The site on this target poses a mixed chemical problem. Greasy methionine, isoleucine and aromatic side chains lie among lysines and glutamates, so a binder has to cover the nonpolar surface without stranding the charges. The target is a dinitrogenase iron-molybdenum cofactor biosynthesis domain-containing protein from Ruminiclostridium, and the binder is an antibody Fv.

Target sequence: MGQRVAVASSDGVNIDLHFARASSFYIYDINEDGFEYIENRKQRAANKHDEDGFAGTLKLIEDCRSIIVGQIGMGALSFVNKKGFRVFEAPYSVSEVLKKFVEKNILKEG

Starting design: VH: EVQLQQSGPELEKPGASVKISCMASGYDISYGIINWVKQSNGKSLEWIGNIIPLFDDTRYNQKFKDKATLTVDKSSSTAYMQLKSLTSEDSAVYYCARTDHDDWGKGAMDYWGQGTSVTVSS VL: DIVMTQSPATLSVTPGDRVSLSCRASQSIYNGLHWYQQKSHESPRLLIKYASESVIPSRFSGSGSGSDFTLSINSVEPEDVGVYYCQNFYSLPYTFGSGTKLEIK

Structure prediction before any mutation:
């Protein structure tokens, strides 16, 4: 069973963006066979590190089940988790992370 | 059942090195993060660092960056901590402890090893 | 580094008492706190995560957010003797309080 993930990346190569300031997400569909790039979604960087800014970012990626970021602070993590998203802090190569997630079935929920 | 089994007690001279093992069973070590914690005088707890086996990545408390080296051998499901240049201040009980992948290292240490006593004498 | 201050250092109680243990962070850590129990000659054991989420149904409950946190035991039993630690996980390095020792009078 597949799911959609949002990857916080400035260039689609490295997962280098902090959730609270992320202006760019690369969207992938992932299943047990691999992953497929869908599109790049951009926004003006959040100027507030509060729930209004977090909510705006989540609306941009509301069709995603999982979010992969370079960094996330505890306030944002708490907010995002309460909204039902899974959050992964993985400041590595996009392709390497996605390959490992497929190989180890990391996103399987049950 | 998840278990973390640590190697036995160590008695060393000042200046020596010691390598403590932490063998994980009951889960795939790649799905957890292994933390190391120092307990001095039977009470004081300090986080040394952790290793993320899936990505072979380590994070260190700056206080221990030049003292401890964390590694993992995924094929034997064993994490290691090496302490170098031992002094009497390194005498303590050392624990390994797992954090589940759900929170990617920001979660709780839900399973702990039994501890390894290190004693450094003159 | 975030300093975690626990009080009291020692708490002497009678079985059946309802007790509260305090932990204060040197800055706001939101709900970024866990509680552990360590009995004599044992490893620490996770009791509460994210300030208030009990790991298993038990007599232990956690409350608080920001910088002030409380661990409550609604009816102390003799097996609860031990040291209780709070732990910051809001930011690296993770830091622990100095512990509260719970003992029976």
């Amino acid at each position: 069973m597949g799911q959609r993930v949002a990857v916080a990346s400035s260039d689609g190569v490295n997962i280098d963006l902090h959730f609270a300031r992320a202006s760019s997400f690369y969207i992938y569909d992932i299943n047990e066979d691999g992953f497929e790039y869908i599109e790049n979604r951009k926004q003006r960087a959040a100027n507030k590190h509060d729930e209004d800014g977090f909510a705006g970012t989540l609306k941009l990626i509301e069709d995603c089940r999982s979010i992969i970021v370079g960094q996330i602070g505890m306030g944002a993590l708490s907010f995002v988790n309460k909204k039902g998203f899974r959050v992964f802090e993985a400041p590595y190569s996009v392709s390497e992370v996605l390959k490992k997630f497929v190989e180890k079935n990391i996103l399987k929920e049950g | 059942e998840v278990q973390l089994q640590q190697s036995g007690p160590e008695l060393e001279k000042p200046g020596a090195s010691v390598k403590i093992s932490c063998m994980a069973s009951g889960y795939d070590i790649s799905y957890g993060i292994i933390n190391w914690v120092k307990q001095s005088n039977g009470k004081s707890l300090e986080w040394i660092g952790n290793i993320i086996p899936l990505f072979d990545d380590t994070r260190y408390n700056q206080k221990f960056k030049d003292k401890a080296t964390l590694t993992v051998d995924k094929s034997s499901s064993t994490a290691y901590m090496q302490l170098k240049s031992l002094t009497s201040e390194d005498s303590a009980v050392y624990y390994c402890a797992r954090t589940d992948h759900d929170d990617w290292g920001k979660g709780a240490m839900d399973y702990w090893g039994q501890g390894t006593s290190v004693t450094v004498s003159s | 580094d975030i300093v975690m201050t626990q009080s009291p250092a020692t708490l002497s109680v009678t079985p059946g008492d309802r007790v509260s243990l305090s932990c204060r962070a040197s800055q706001s850590i939101y709900n970024g706190l866990h509680w552990y129990q360590q009995k004599s000659h044992e490893s620490p054991r996770l009791l509460i995560k994210y300030a208030s989420e009990s790991v298993i149904p038990s007599r232990f409950s956690g409350s608080g957010s920001g910088s002030d946190f409380t661990l409550s035991i609604n009816s102390v039993e003799p097996e609860d003797v031990g040291v209780y630690y709070c732990q910051n996980f809001y930011s690296l390095p993770y830091t622990f309080g100095s512990g509260t020792k719970l003992e029976i009078k």

Structures and binding outcomes alike are computed predictions, not measurements. Each chain is numbered sequentially, and binder residues are marked heavy or light.

What happens when heavy leucine 54 goes to phenylalanine and heavy tryptophan 104 to phenylalanine?

Result: Predicted affinity is far lower, and the start remains the running best. Heavy Leu54, in CDR-H2, lies against target Lys100, Lys104 and Ile106, while heavy Trp104, in CDR-H3, meets target Phe88 and Phe101. The variant has no reliable docked structure, and either substitution could be responsible.

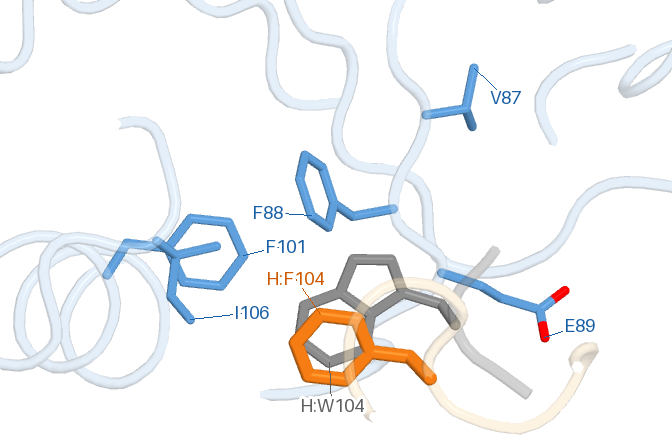
Heavy tryptophan 104 to phenylalanine near target Phe88 and Phe101, with the old side chain gray, the new orange and the target blue. Here and below, any dashes link polar atoms that lie close in one sampled model; the text goes by what most predictions agree on, which may be fewer bonds.

How does heavy phenylalanine 55 to tyrosine fare?

Result: The design is predicted to bind far more weakly. This CDR-H2 ring rests on target Tyr92, Val97 and Lys100. No convincing complex emerges with tyrosine, perhaps because its hydroxyl is costly to bury there.

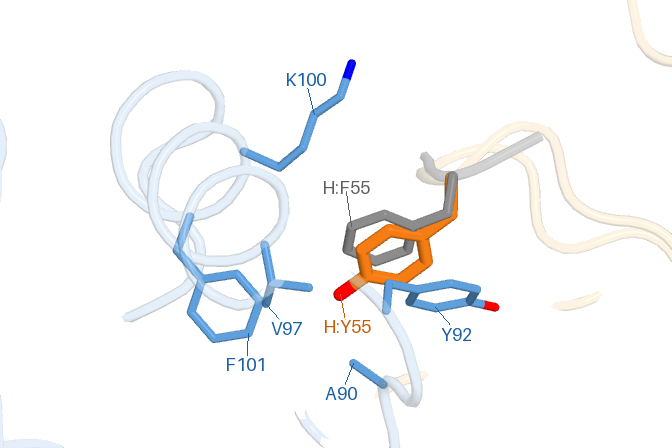
Heavy phenylalanine 55 to tyrosine, with target Tyr92, Val97 and Lys100.

What about light glycine 32 to asparagine with light tyrosine 90 to isoleucine?

Result: Predicted affinity drops steeply. Light Gly32, in CDR-L1, grazes target Met74, and light Tyr90, in CDR-L3, packs against it. Asparagine might crowd the methionine, but the variant's placement is uncertain and the two effects cannot be separated.

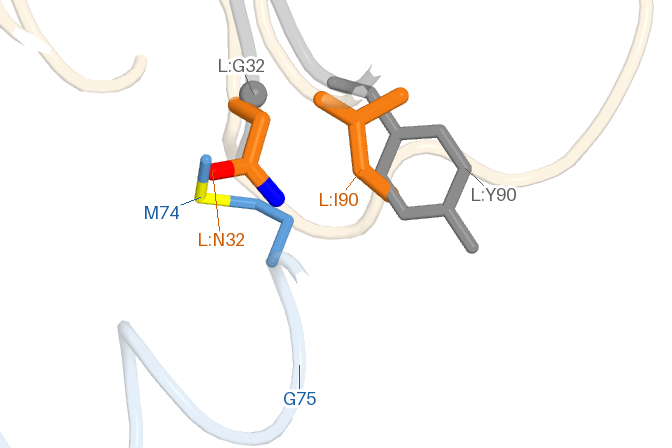
Light glycine 32 to asparagine and tyrosine 90 to isoleucine, laid onto the earlier pose beside target Met74 and Gly75.

What does heavy phenylalanine 55 to valine do?

Result: This design is predicted to bind much more weakly, again without a dependable pose. Valine is nonpolar but probably too short to span target Tyr92, Val97 and Lys100. Taken with tyrosine, it suggests a need for a large ring with no polar tip.

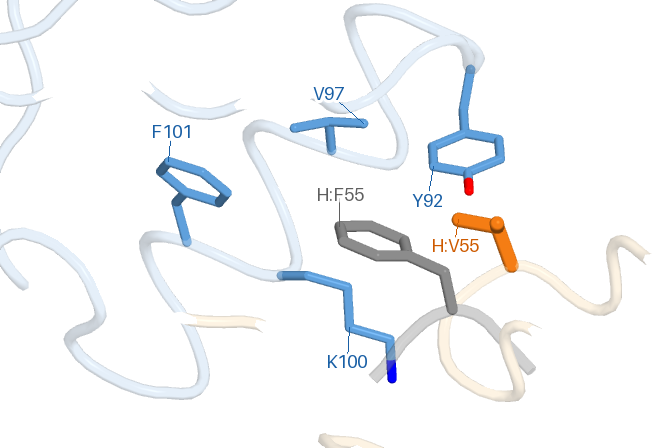
Heavy phenylalanine 55 to valine, with target Tyr92, Val97 and Phe101.

And light tyrosine 90 to serine?

Result: Predicted affinity is higher, and this becomes the running best. Serine only brushes target Met74, but light Tyr30 now packs on that methionine and heavy Phe55 reaches target Glu96. Removing a bulky ring may let neighboring loops settle closer.

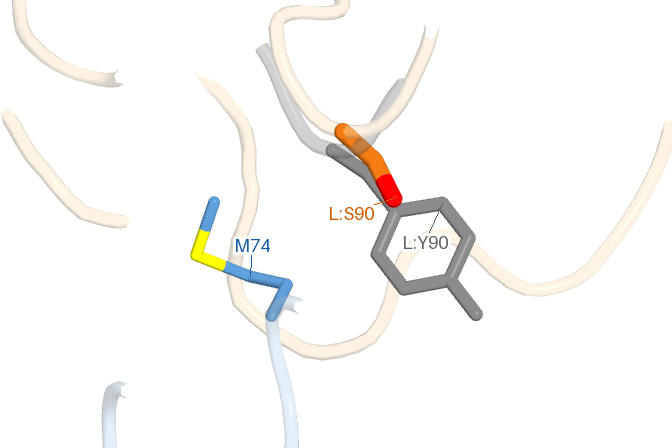
Light tyrosine 90 to serine beside target Met74.

How does heavy leucine 54 to tyrosine compare?

Result: It is predicted to bind far more weakly than the running best. Tyrosine forms a hydrogen bond to target Glu103, but gives up leucine's packing on target Ile106 and backbone hydrogen bond to target Lys100. Despite some new packing elsewhere, heavy Asp28 loses its salt bridge to target Lys104, and heavy Tyr31 its hold on target Lys104 and Ile106. A ring here seems to dislodge CDR-H1, which would also fit the earlier phenylalanine design.

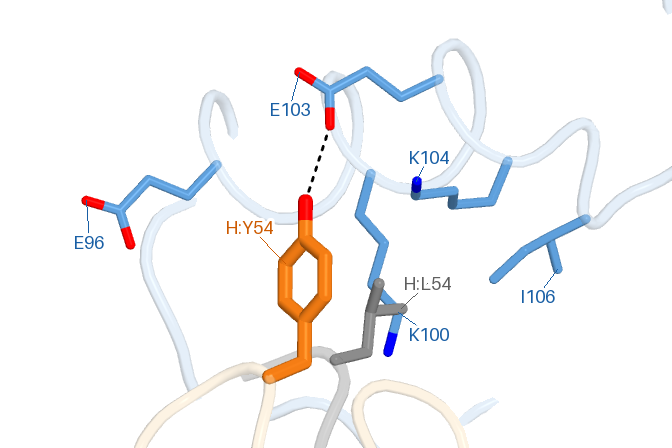
Heavy leucine 54 to tyrosine, with target Lys100, Glu103, Lys104 and Ile106.

What follows from heavy tyrosine 31 to arginine with heavy aspartate 102 to serine?

Result: The design is predicted to bind more tightly, and both substitutions carry forward. In CDR-H1, arginine keeps tyrosine's hydrogen bond to the target Lys104 backbone and its packing on target Ile106, and adds a backbone bond with target Asn105. Arginine's donors suit the carbonyls exposed where a helix ends. Heavy 102, in CDR-H3, skims target Arg86 either way. Heavy Phe55 gains target Phe101, while heavy Lys106 leaves target Met74. Neither substitution can be credited alone.

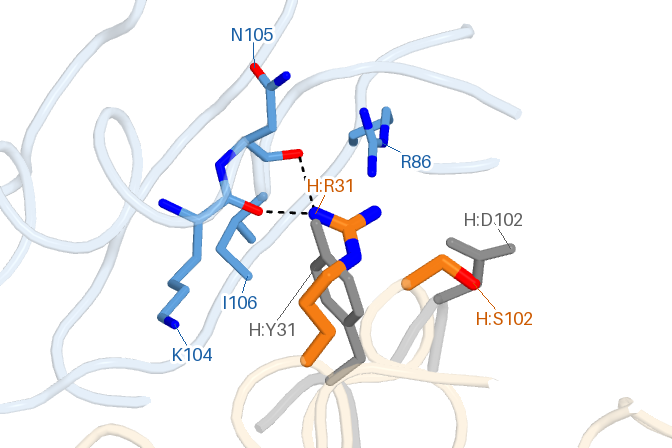
Heavy tyrosine 31 to arginine and aspartate 102 to serine, with target Arg86, Lys104, Asn105 and Ile106.

What is the effect of heavy glycine 105 to proline?

Result: Predicted affinity rises, giving a new running best. Glycine makes no lasting contact, whereas proline packs on target Glu89. Heavy Trp104 stops packing on that glutamate, and heavy Lys106 loses a hydrogen bond to the target Ile72 backbone. Proline may repay these losses by stiffening CDR-H3.

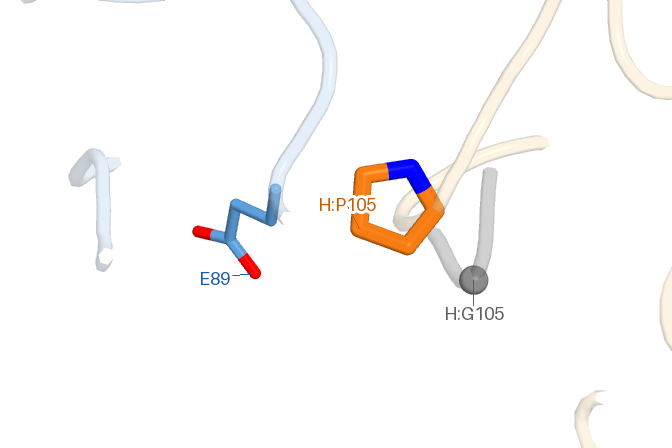
Heavy glycine 105 to proline beside target Glu89.

How about light tyrosine 30 to lysine?

Result: Predicted binding is far weaker. The CDR-L1 tyrosine covers target Met74 and Gly75, and with lysine the complex is no longer reliably placed. A flexible, charged chain is probably a poor replacement for a flat ring on this nonpolar spot.

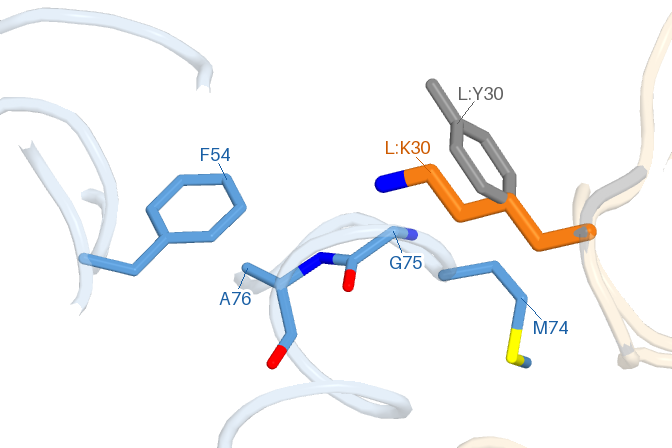
Light tyrosine 30 to lysine, laid onto the earlier pose near target Met74 and Gly75.

What does light phenylalanine 89 to alanine change?

Result: Predicted affinity is about the same, so the running best stands. This CDR-L3 position loses its packing on target Met74. Possibly in compensation, heavy Pro105 reaches target Leu77, and heavy Lys106 meets target Gly73 and regains its bond to the target Ile72 backbone.

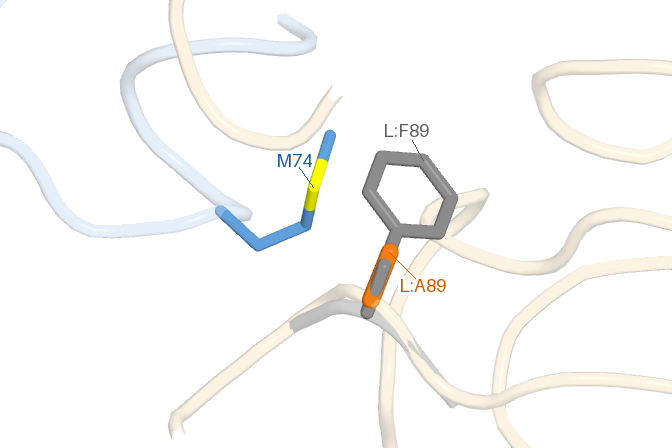
Light phenylalanine 89 to alanine beside target Met74.

What happens with heavy aspartate 103 to asparagine and heavy tryptophan 104 to tyrosine?

Result: The pair is predicted to bind more weakly. In CDR-H3, asparagine lightly touches target Leu77, Asn81 and Val87, where aspartate has no steady partner. Tyrosine, like tryptophan, packs on target Phe88 and bonds to the target Glu89 backbone. Heavy Phe55 gains target Ala90, but heavy His101 slips off target Ile106.

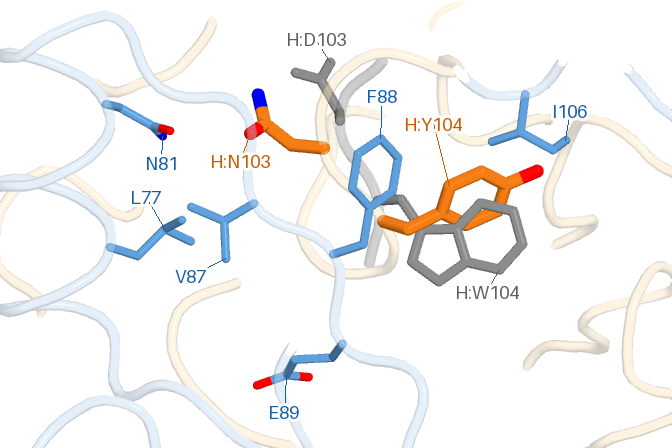
Heavy aspartate 103 to asparagine and tryptophan 104 to tyrosine, with target Asn81, Phe88 and Glu89.

And heavy tryptophan 104 to tyrosine alone?

Result: Predicted affinity is lower. The contacts with target Phe88 and Glu89 persist, so they do not explain it. Tryptophan's broader ring may simply bury more surface.

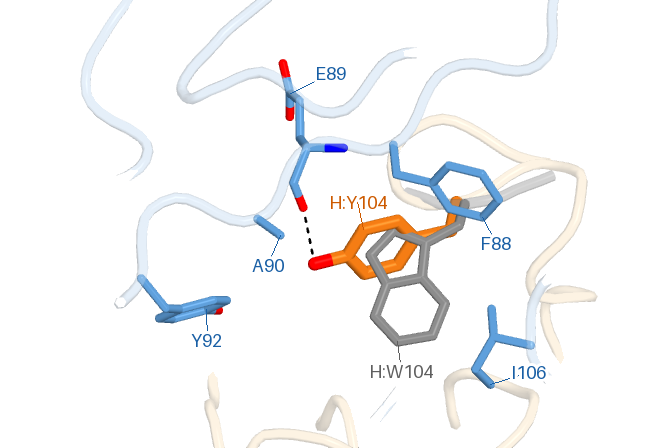
Heavy tryptophan 104 to tyrosine, with target Phe88 and Glu89.

How does heavy aspartate 103 to asparagine fare with light serine 52 to aspartate?

Result: The design is predicted to bind more weakly. Asparagine grazes target Asn81, and light 52, in CDR-L2, stays clear of the target. Heavy His101 again loses target Ile106, although heavy Phe55 reaches target Glu96 and light Asn31 bonds to target Ser78.

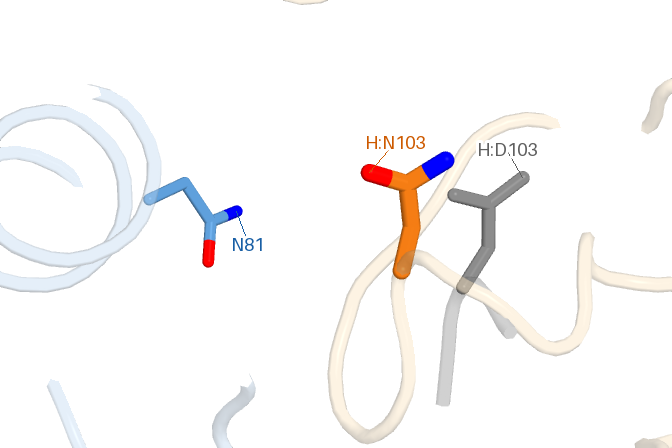
Heavy aspartate 103 to asparagine beside target Asn81.

What does light serine 52 to aspartate do by itself?

Result: Predicted affinity is essentially unchanged, and the substitution is not kept. Neither side chain holds the target, though heavy His101 gains a hydrogen bond to the target Ile106 backbone. This points to heavy Asn103 as the previous design's liability; aspartate may help shape the loop.

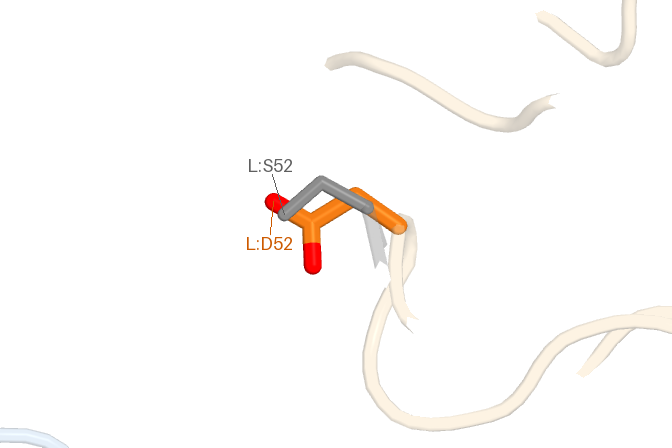
Light serine 52 to aspartate, with no target residue near enough to draw.

What about heavy tryptophan 104 to tyrosine with light serine 52 to aspartate?

Result: Predicted binding is weaker. Tyrosine keeps the existing contacts and adds packing on target Glu89, light Asn31 bonds to target Ser78, and light Asp52 stays out of reach. The single substitutions implicate the tyrosine.

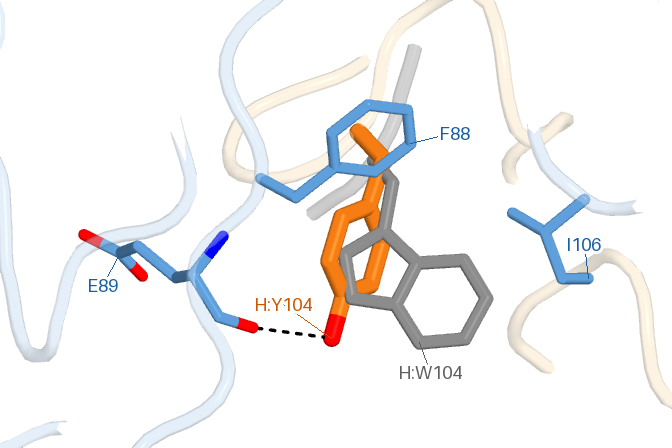
Heavy tryptophan 104 to tyrosine, with target Phe88, Glu89 and Ile106.

How do heavy serine 30 to isoleucine and light isoleucine 29 to leucine compare?

Result: Predicted affinity is far lower. Heavy 30, in CDR-H1, still packs on target Lys104, and light 29, in CDR-L1, still skims target Met74. Despite new contacts with target Leu77 and Ser78, heavy Asp28 loses its salt bridge, heavy Phe55 leaves target Phe101, and heavy His101 leaves target Ile106. Isoleucine may crowd the lysine, but neither substitution is tested alone.

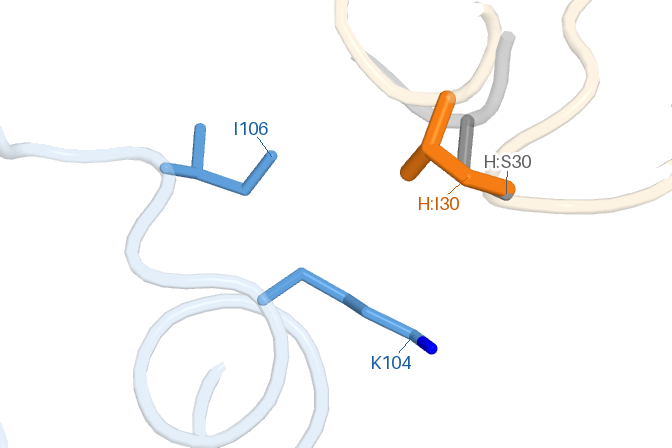
Heavy serine 30 to isoleucine, with target Lys104 and Ile106.

The best design overall combines light Ser90 with heavy Arg31, Ser102 and Pro105. It is predicted to bind far more tightly than the start, with a confidently modelled interface.

Final design: VH: EVQLQQSGPELEKPGASVKISCMASGYDISRGIINWVKQSNGKSLEWIGNIIPLFDDTRYNQKFKDKATLTVDKSSSTAYMQLKSLTSEDSAVYYCARTDHSDWPKGAMDYWGQGTSVTVSS VL: DIVMTQSPATLSVTPGDRVSLSCRASQSIYNGLHWYQQKSHESPRLLIKYASESVIPSRFSGSGSGSDFTLSINSVEPEDVGVYYCQNFSSLPYTFGSGTKLEIK

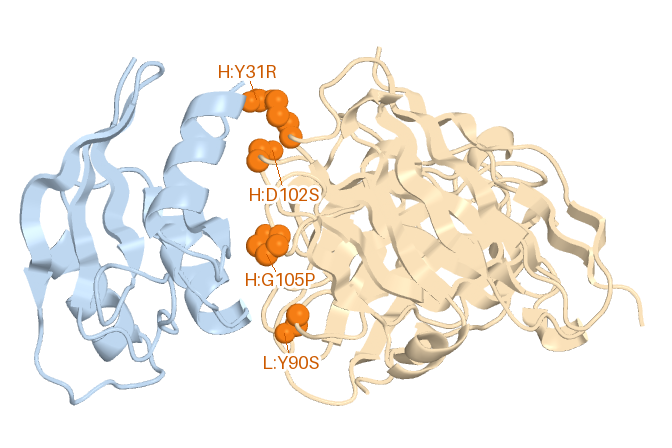
The final complex, with the target pale blue, the binder pale orange and the substituted side chains as orange spheres.

Against the target helix bearing Val97, Lys100 and Phe101, the predictions favor leucine at heavy 54 and phenylalanine at heavy 55. Around target Lys104, they favor keeping heavy Asp28's salt bridge and offering the backbone hydrogen-bond donors, as heavy Arg31 does in a design that also has heavy Ser102. At the target's Phe88 and Glu89 strand, they favor heavy Trp104 and Pro105, with heavy Lys106 pairing with the glutamate and heavy Asp103 retained. At target Met74, they favor a ring at light 30 and a small serine at light 90, while light 89 and the more distant light 52 tolerate the changes tried.

The predictions argue against a ring at heavy 54, a hydroxyl or a shortened side chain at heavy 55, a smaller aromatic at heavy 104, lysine at light 30, and new contacts bought at the cost of the hold on target Lys104 and Ile106.